# Substitutions in a minibinder against L-rhamnose mutarotase

The target, L-rhamnose mutarotase from Devosia: MNWSSLKGSAFILRVKPGMAEEYEKRHDALWPEMSEALKAQGIVFYEIFLDIKTNRVFGHMIRDRHYDPDTPEPEIVLKWRRHMADVLEFEGDKPARDPLKRVFYLTA

The starting binder, 88 residues long: SEANLSPREKRILEKLLKIAEKGEAEGESLPAVSSKIFEVLKREAPSKRSASKVLRALIRRIVDANPNLLEAALVIYPLTSRKLERAQ

Modelled complex:
Amino acid sequence: MNWSSLKGSAFILRVKPGMAEEYEKRHDALWPEMSEALKAQGIVFYEIFLDIKTNRVFGHMIRDRHYDPDTPEPEIVLKWRRHMADVLEFEGDKPARDPLKRVFYLTA
Amino acid sequence: SEANLSPREKRILEKLLKIAEKGEAEGESLPAVSSKIFEVLKREAPSKRSASKVLRALIRRIVDANPNLLEAALVIYPLTSRKLERAQ
Repeated sequence: MNWSSLKGSAFILRVKPGMAEEYEKRHDALWPEMSEALKAQGIVFYEIFLDIKTNRVFGHMIRDRHYDPDTPEPEIVLKWRRHMADVLEFEGDKPARDPLKRVFYLTA
Repeated sequence: SEANLSPREKRILEKLLKIAEKGEAEGESLPAVSSKIFEVLKREAPSKRSASKVLRALIRRIVDANPNLLEAALVIYPLTSRKLERAQ
């Protein structure tokens, strides 16, 4: 792989009121097929932070290849979205997702 | 943080930098590079604490030399750190 072509991205999702604990529970029990699908899409690093005070989720992932957002999602990903529809705020048939810009980093 | 490395730890760091440089140049997978880094640390570092210090110094050197490698460093670090935590 080309190390300098790795791409980090960050985003916000919103959890429906009262669903923060369920959000965490479902990720603790992530379907093995969903985990494999994420890896097949080139994800080599993925962390999610939950802010209970505002019902926001902050995701940060790194992919080892370009991801074309116009590529149709695998059925397992679509099933996961439907599974999460009672937990996450949606825009249309996808979780509402706000991209974040990295504005700072420090290594020490 | 490099100021806190012993001469032995600095020699280990230079070996790890060569592994990272070769891995980047050859497009080696990050898990494979992480395994090579771990094996050197396991074999040569005098303690887990020493291994962790050298690993952190390696990550800083990679990013300082080329900021475009930040994402690669963010993958190498937790992969290697987890191996160190599991080792006896």

The site comprised the target's N-terminal segment, strand residues Val44, Phe45 and Ile62, and a C-terminal stretch including Arg102, Tyr105 and Thr107. Binder residues Glu24, Leu30, Val33, Leu69, Ala72 and Ile76 surrounded target Trp3, while binder helix 4 lay across the strands. All structures and binding outcomes here came from computation, not experiment.

## 1. Ile59Arg

Predicted affinity improved after Ile59Arg. In binder helix 3, Ile59 had made no steady target contact, and the longer arginine only grazed target Ala108. Elsewhere, binder Leu30 and Pro31 gained packing against target Asp64 and binder Val75 shifted from target Ile62 to Val44, while some other contacts were lost. The benefit may therefore have been indirect. Arg59 was carried forward.

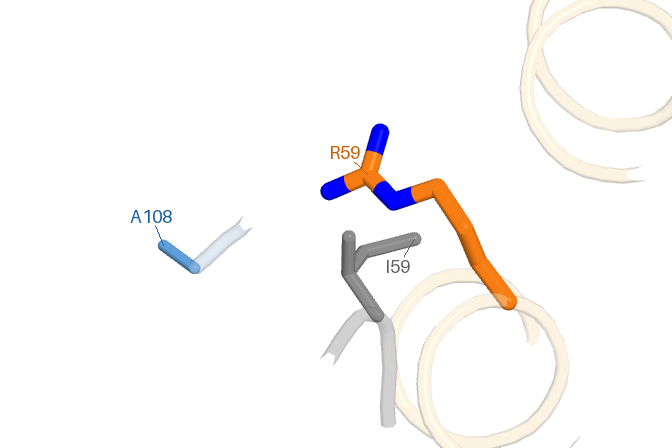
Ile59Arg near target Ala108, with the old side chain gray, the new one orange and target residues blue. These views use one predicted model apiece and draw its polar contacts as dashes; the discussion ignores those that don't recur across predictions.

## 2. Glu24Phe/Glu71Asp/Ala72Ser

Glu24Phe/Glu71Asp/Ala72Ser made the design bind far worse in the prediction, leaving no reliable pose. Binder Glu24 and Ala72 had flanked target Trp3, and binder Glu71 had formed a salt bridge with target Arg102. A bulky ring or polar hydroxyl may have disturbed the tryptophan's enclosure, but the three effects could not be separated.

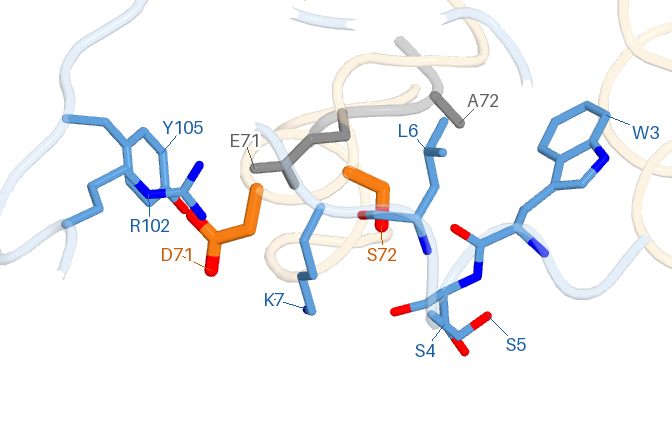
Glu71Asp and Ala72Ser, laid onto the earlier pose, near target Trp3, Leu6 and Arg102.

## 3. Leu70Val/Arg82Pro

The Leu70Val/Arg82Pro variant showed much poorer predicted binding and could not be confidently placed. In helix 4, Leu70 had rested against target Tyr105, and Arg82 had hydrogen-bonded to the backbone of target Val44. Valine has less reach, while proline cannot donate that bond and disrupts helices. Either could have contributed.

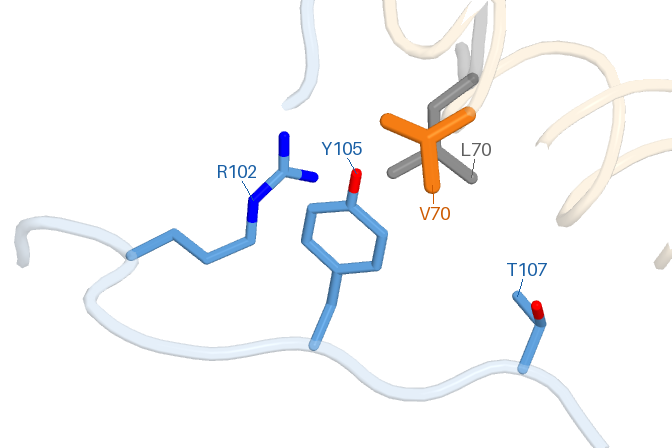
Leu70Val near target Arg102, Tyr105 and Thr107.

## 4. Leu70Ile

In short, Leu70Ile was expected to bind worse. Binder Leu70 had touched target Tyr105, but its isomer gave no dependable pose, so no new contacts were available to explain the decline.

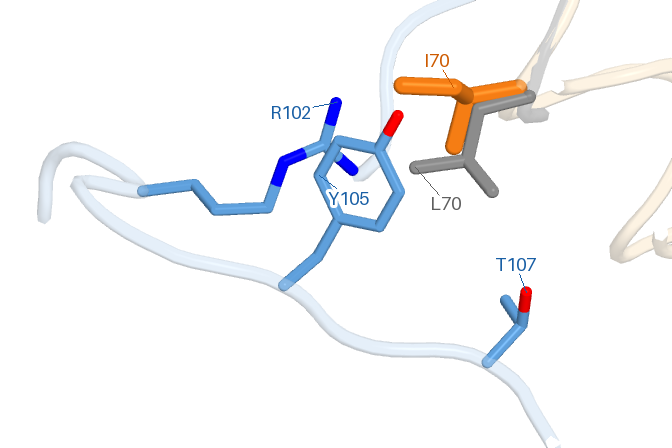
Leu70Ile near target Arg102, Tyr105 and Thr107.

## 5. Leu70Ile/Glu71Asp/Leu74Glu

When modeled, Leu70Ile/Glu71Asp/Leu74Glu appeared to enhance binding. Binder Ile70 packed against target Arg102 as well as Tyr105. Binder Asp71 lost contact with target Leu6 but kept the Arg102 salt bridge and a hydrogen bond to the Gly8 backbone. Binder position 74 left target Ile62 to pack against and hydrogen-bond with Tyr105, and binder Arg59 gained a hydrogen bond to target Thr107.

Since Ile70 alone had been unfavorable, its effect apparently depended on its neighbors, perhaps because glutamate can engage a tyrosine hydroxyl. All three substitutions were carried forward.

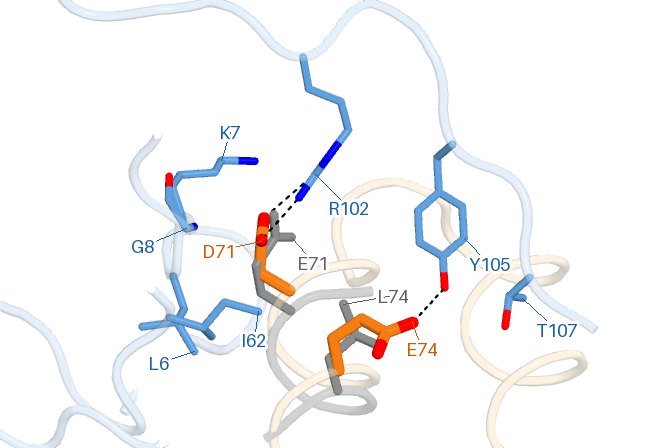
Glu71Asp and Leu74Glu near target Gly8, Ile62, Arg102 and Tyr105.

## 6. Leu79Ile

Predicted affinity was essentially unchanged after Leu79Ile. Both side chains reached from helix 4 to target Val44, suggesting that this hydrophobic contact tolerated either shape. Leu79 was retained.

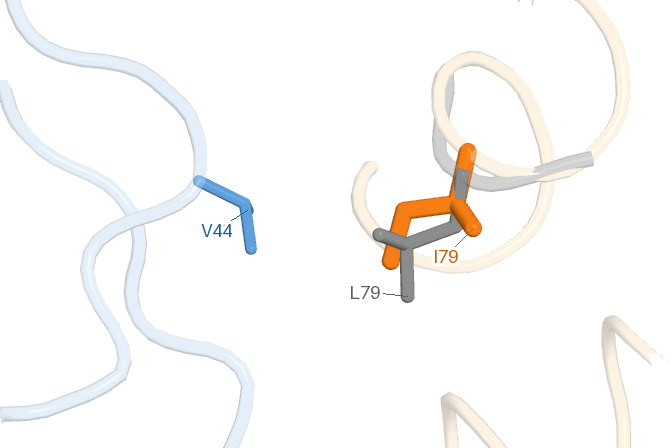
Leu79Ile beside target Val44.

## 7. Ile70Met

Ile70Met made the design bind far worse in the model, with no trustworthy pose. Binder Ile70 had lain against target Arg102 and Tyr105. Flexible methionine may have supported those side chains less well than compact, branched isoleucine.

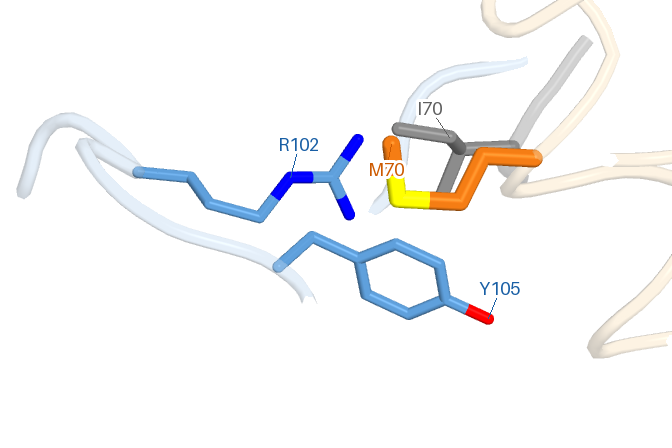
Ile70Met beside target Arg102 and Tyr105.

## 8. Glu74Tyr

The Glu74Tyr variant showed much poorer computed binding, and its placement was uncertain. It removed the binder carboxylate that had hydrogen-bonded to target Tyr105. A large aromatic ring probably could not reproduce that geometry.

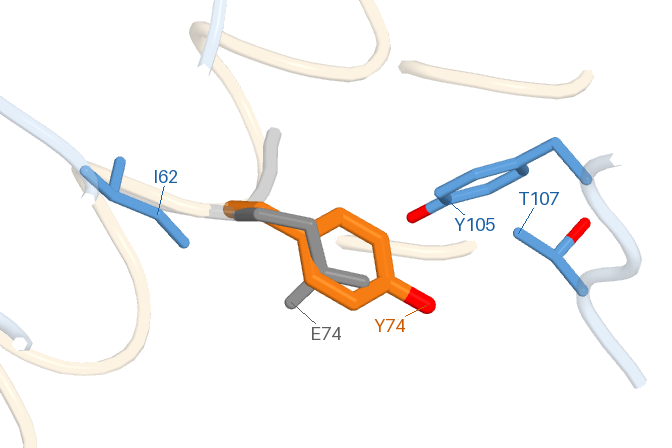
Glu74Tyr near target Ile62, Tyr105 and Thr107.

## 9. Ala51Gln/Pro78Leu

For Ala51Gln/Pro78Leu, the prediction was much better binding. Binder Pro78 had touched target Phe45 at the start but made no steady contact in the best design so far. Leu78 reached that ring, and removing proline may also have steadied helix 4. Binder position 51 made no lasting contact before or after, so Leu78 was the likelier contributor, although it was not tested alone. Both were carried forward.

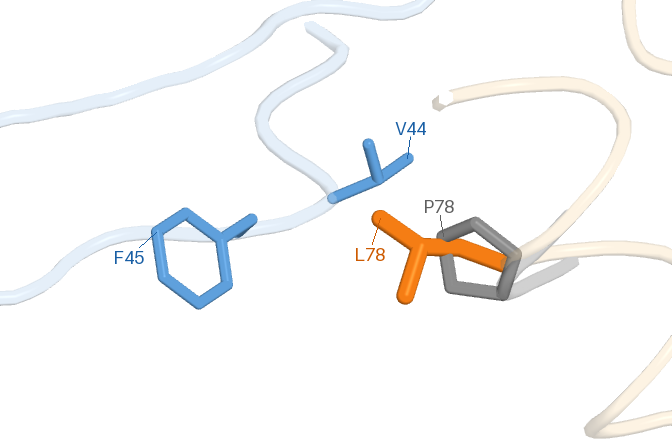
Pro78Leu beside target Val44 and Phe45.

## 10. Glu24Asp/Ile70Thr

Predicted affinity fell after Glu24Asp/Ile70Thr. Binder position 24 still touched target Trp3, and position 70 still met target Arg102 and Tyr105, so the contacts did not explain the loss. The smaller side chains may have packed less fully.

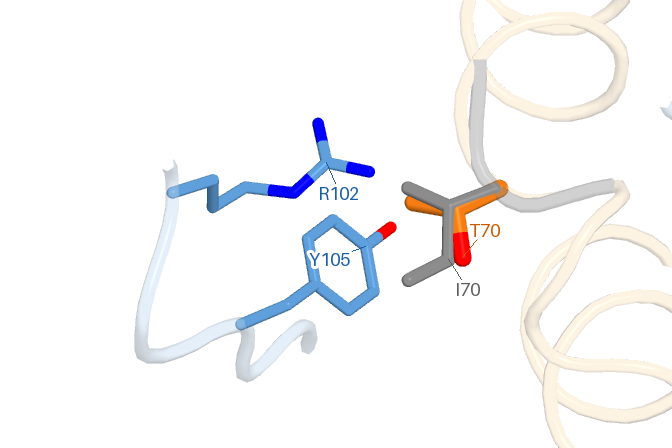
Ile70Thr beside target Arg102 and Tyr105.

## 11. Ala20Phe/Leu30Val

Ala20Phe/Leu30Val made predicted binding far worse. In helix 1, Phe20 packed against target Trp3, which alanine had only brushed, and binder Leu78 gained contact with target Val44. In helix 2, however, Val30 kept Trp3 but lost target Met1 and Asp64. The added packing apparently did not compensate for reshaping the pocket.

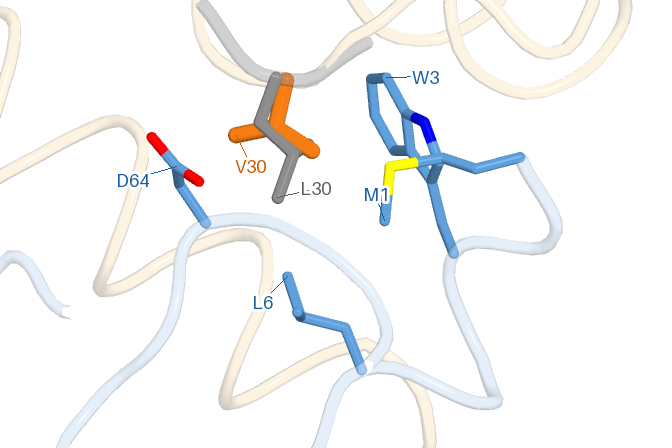
Leu30Val near target Met1, Trp3, Leu6 and Asp64.

## 12. Ser29Thr/Val33Ala/Arg59Met

The Ser29Thr/Val33Ala/Arg59Met variant showed much poorer modeled binding. Binder Thr29 still grazed target Met1 and Ala33 still touched target Trp3, but Met59 lost the hydrogen bond to target Thr107. Binder Val63 and Glu74 also stopped packing against target Tyr105. These losses plausibly outweighed a new hydrogen bond from binder Arg60 to the backbone of target Ala108, though no single substitution could be blamed.

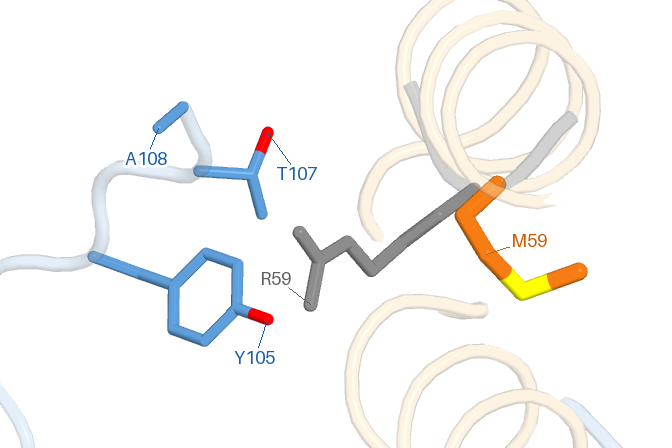
Arg59Met near target Tyr105, Thr107 and Ala108.

## 13. Glu24Gln/Arg82Gln

In brief, Glu24Gln/Arg82Gln was expected to leave binding about the same. Binder Gln24 preserved the packing against target Trp3, while Gln82 exchanged the hydrogen bond to target Val44 for a glancing contact. Neither original charge seemed essential, but the variant was not adopted.

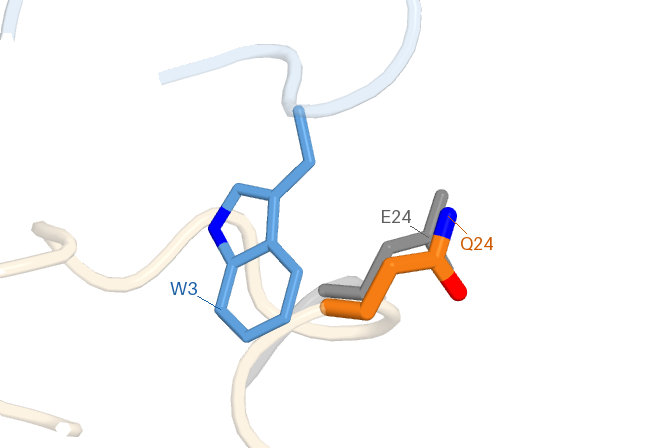
Glu24Gln beside target Trp3.

## 14. Ser29Lys/Ile76Thr

When modeled, Ser29Lys/Ile76Thr appeared to impair binding severely, giving no reliable complex. Binder loop residue Ser29 had scarcely met target Met1, whereas Ile76 had helped enclose target Trp3. A smaller, polar threonine in that enclosure was a plausible cause, though the lysine could not be excluded.

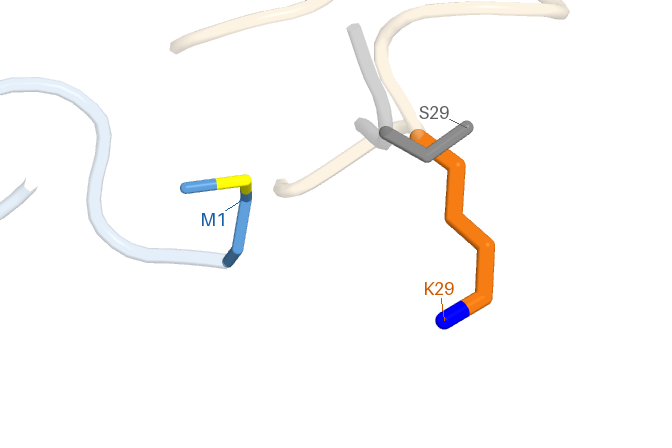
Ser29Lys, laid onto the earlier pose, near target Met1.

## 15. Gly23Thr/Leu69Ile/Glu74His

Predicted affinity dropped sharply after Gly23Thr/Leu69Ile/Glu74His, and the pose became uncertain. Binder Gly23 had brushed target Trp3, Leu69 had covered target Trp3 and Ser4, and Glu74 had hydrogen-bonded to target Tyr105. Two parts of the interface may have been disturbed at once.

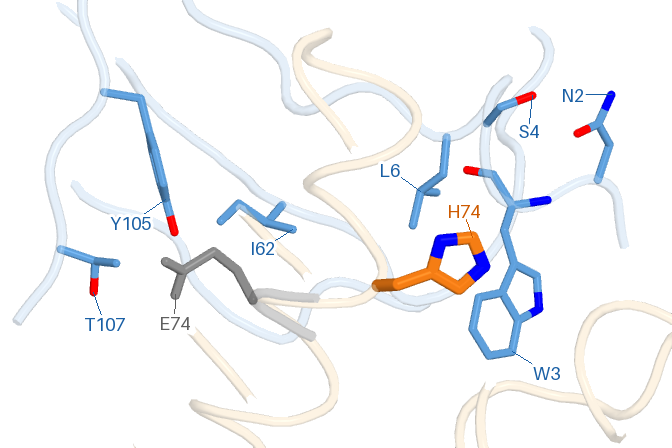
Glu74His, laid onto the earlier pose, with target Trp3, Ile62, Tyr105 and Thr107.

## 16. Ala72Gly/Arg82Lys

Ala72Gly/Arg82Lys made computed binding far worse, with no dependable placement. Glycine removed the binder methyl group that had touched target Trp3 and may have loosened helix 4. Because variant 13 had tolerated losing the bond from binder Arg82 to target Val44, glycine was the stronger suspect, though unproven.

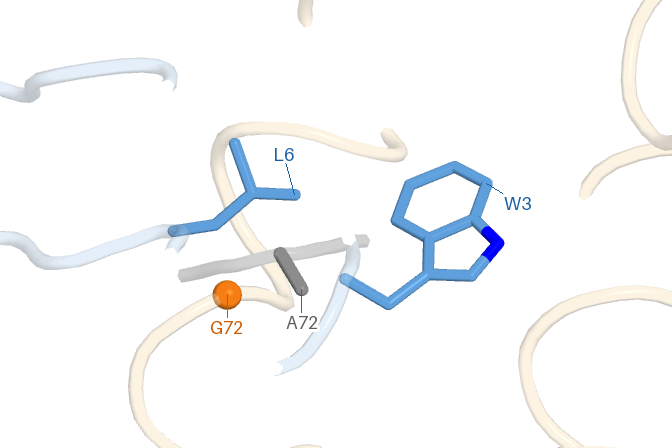
Ala72Gly near target Trp3 and Leu6.

## 17. Leu30Val

The Leu30Val variant showed poorer predicted binding. Binder Val30 retained target Met1 and Trp3 but exchanged Asp64 for Leu6, suggesting that leucine's longer reach suited this spot. The decline was smaller than in variant 11, implying that Phe20 had added to the penalty there.

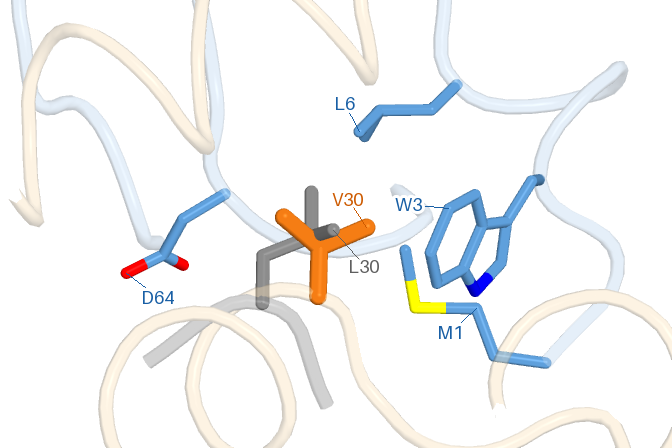
Leu30Val among target Met1, Trp3, Leu6 and Asp64.

## 18. Arg59Tyr

For Arg59Tyr, the expectation was much worse binding. Binder Tyr59 hydrogen-bonded to target Tyr105 but only packed against Thr107, arginine's hydrogen-bond partner. Binder Val63 also lost its contact with Tyr105. Both losses had accompanied Met59 in variant 12, suggesting that arginine better supported this arrangement.

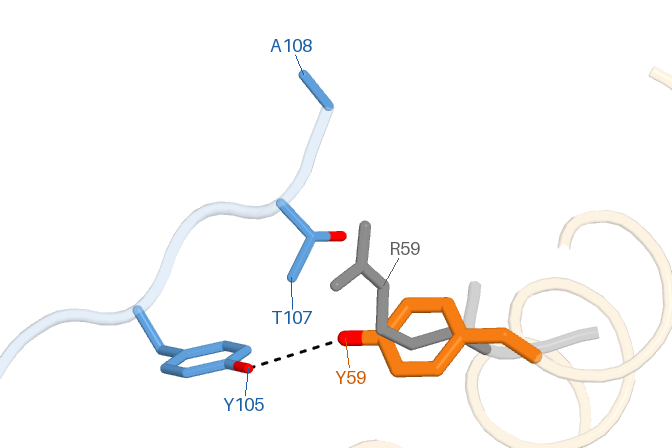
Arg59Tyr near target Tyr105, Thr107 and Ala108.

## The final design and the target's preferences

Variant 9 was the best overall, with far better predicted binding than the start. It carried Ala51Gln/Ile59Arg/Leu70Ile/Glu71Asp/Leu74Glu/Pro78Leu.

Final sequence: SEANLSPREKRILEKLLKIAEKGEAEGESLPAVSSKIFEVLKREAPSKRSQSKVLRALRRRIVDANPNLIDAAEVIYLLTSRKLERAQ

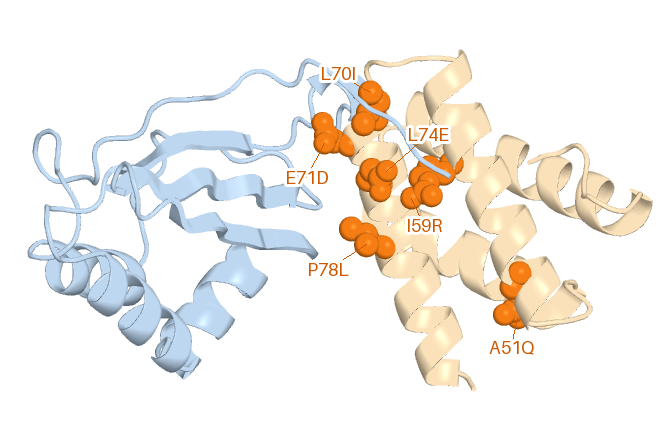
The final complex, with the target pale blue, the binder pale orange and side chains that differ from the start as orange spheres.

The predictions favored a hydrophobic enclosure for target Trp3, built from binder Leu30, Val33, Leu69, Ala72 and Ile76. Against the target's C-terminal stretch, they favored a combination of binder residues: Ile70 for packing, an acid at 71 for target Arg102, Glu74 for target Tyr105 and Arg59 for target Thr107. Target Phe45 and Val44 suited aliphatic partners, with leucine at binder position 78 and leucine or isoleucine at 79. Glutamine was tolerated at binder positions 24 and 82.

The predictions argued against aromatic replacements at binder positions 59 and 74, methionine at 70 and valine at 30. Less directly, the combined variants argued against shrinking or crowding the Trp3 enclosure and against placing proline or glycine in helix 4.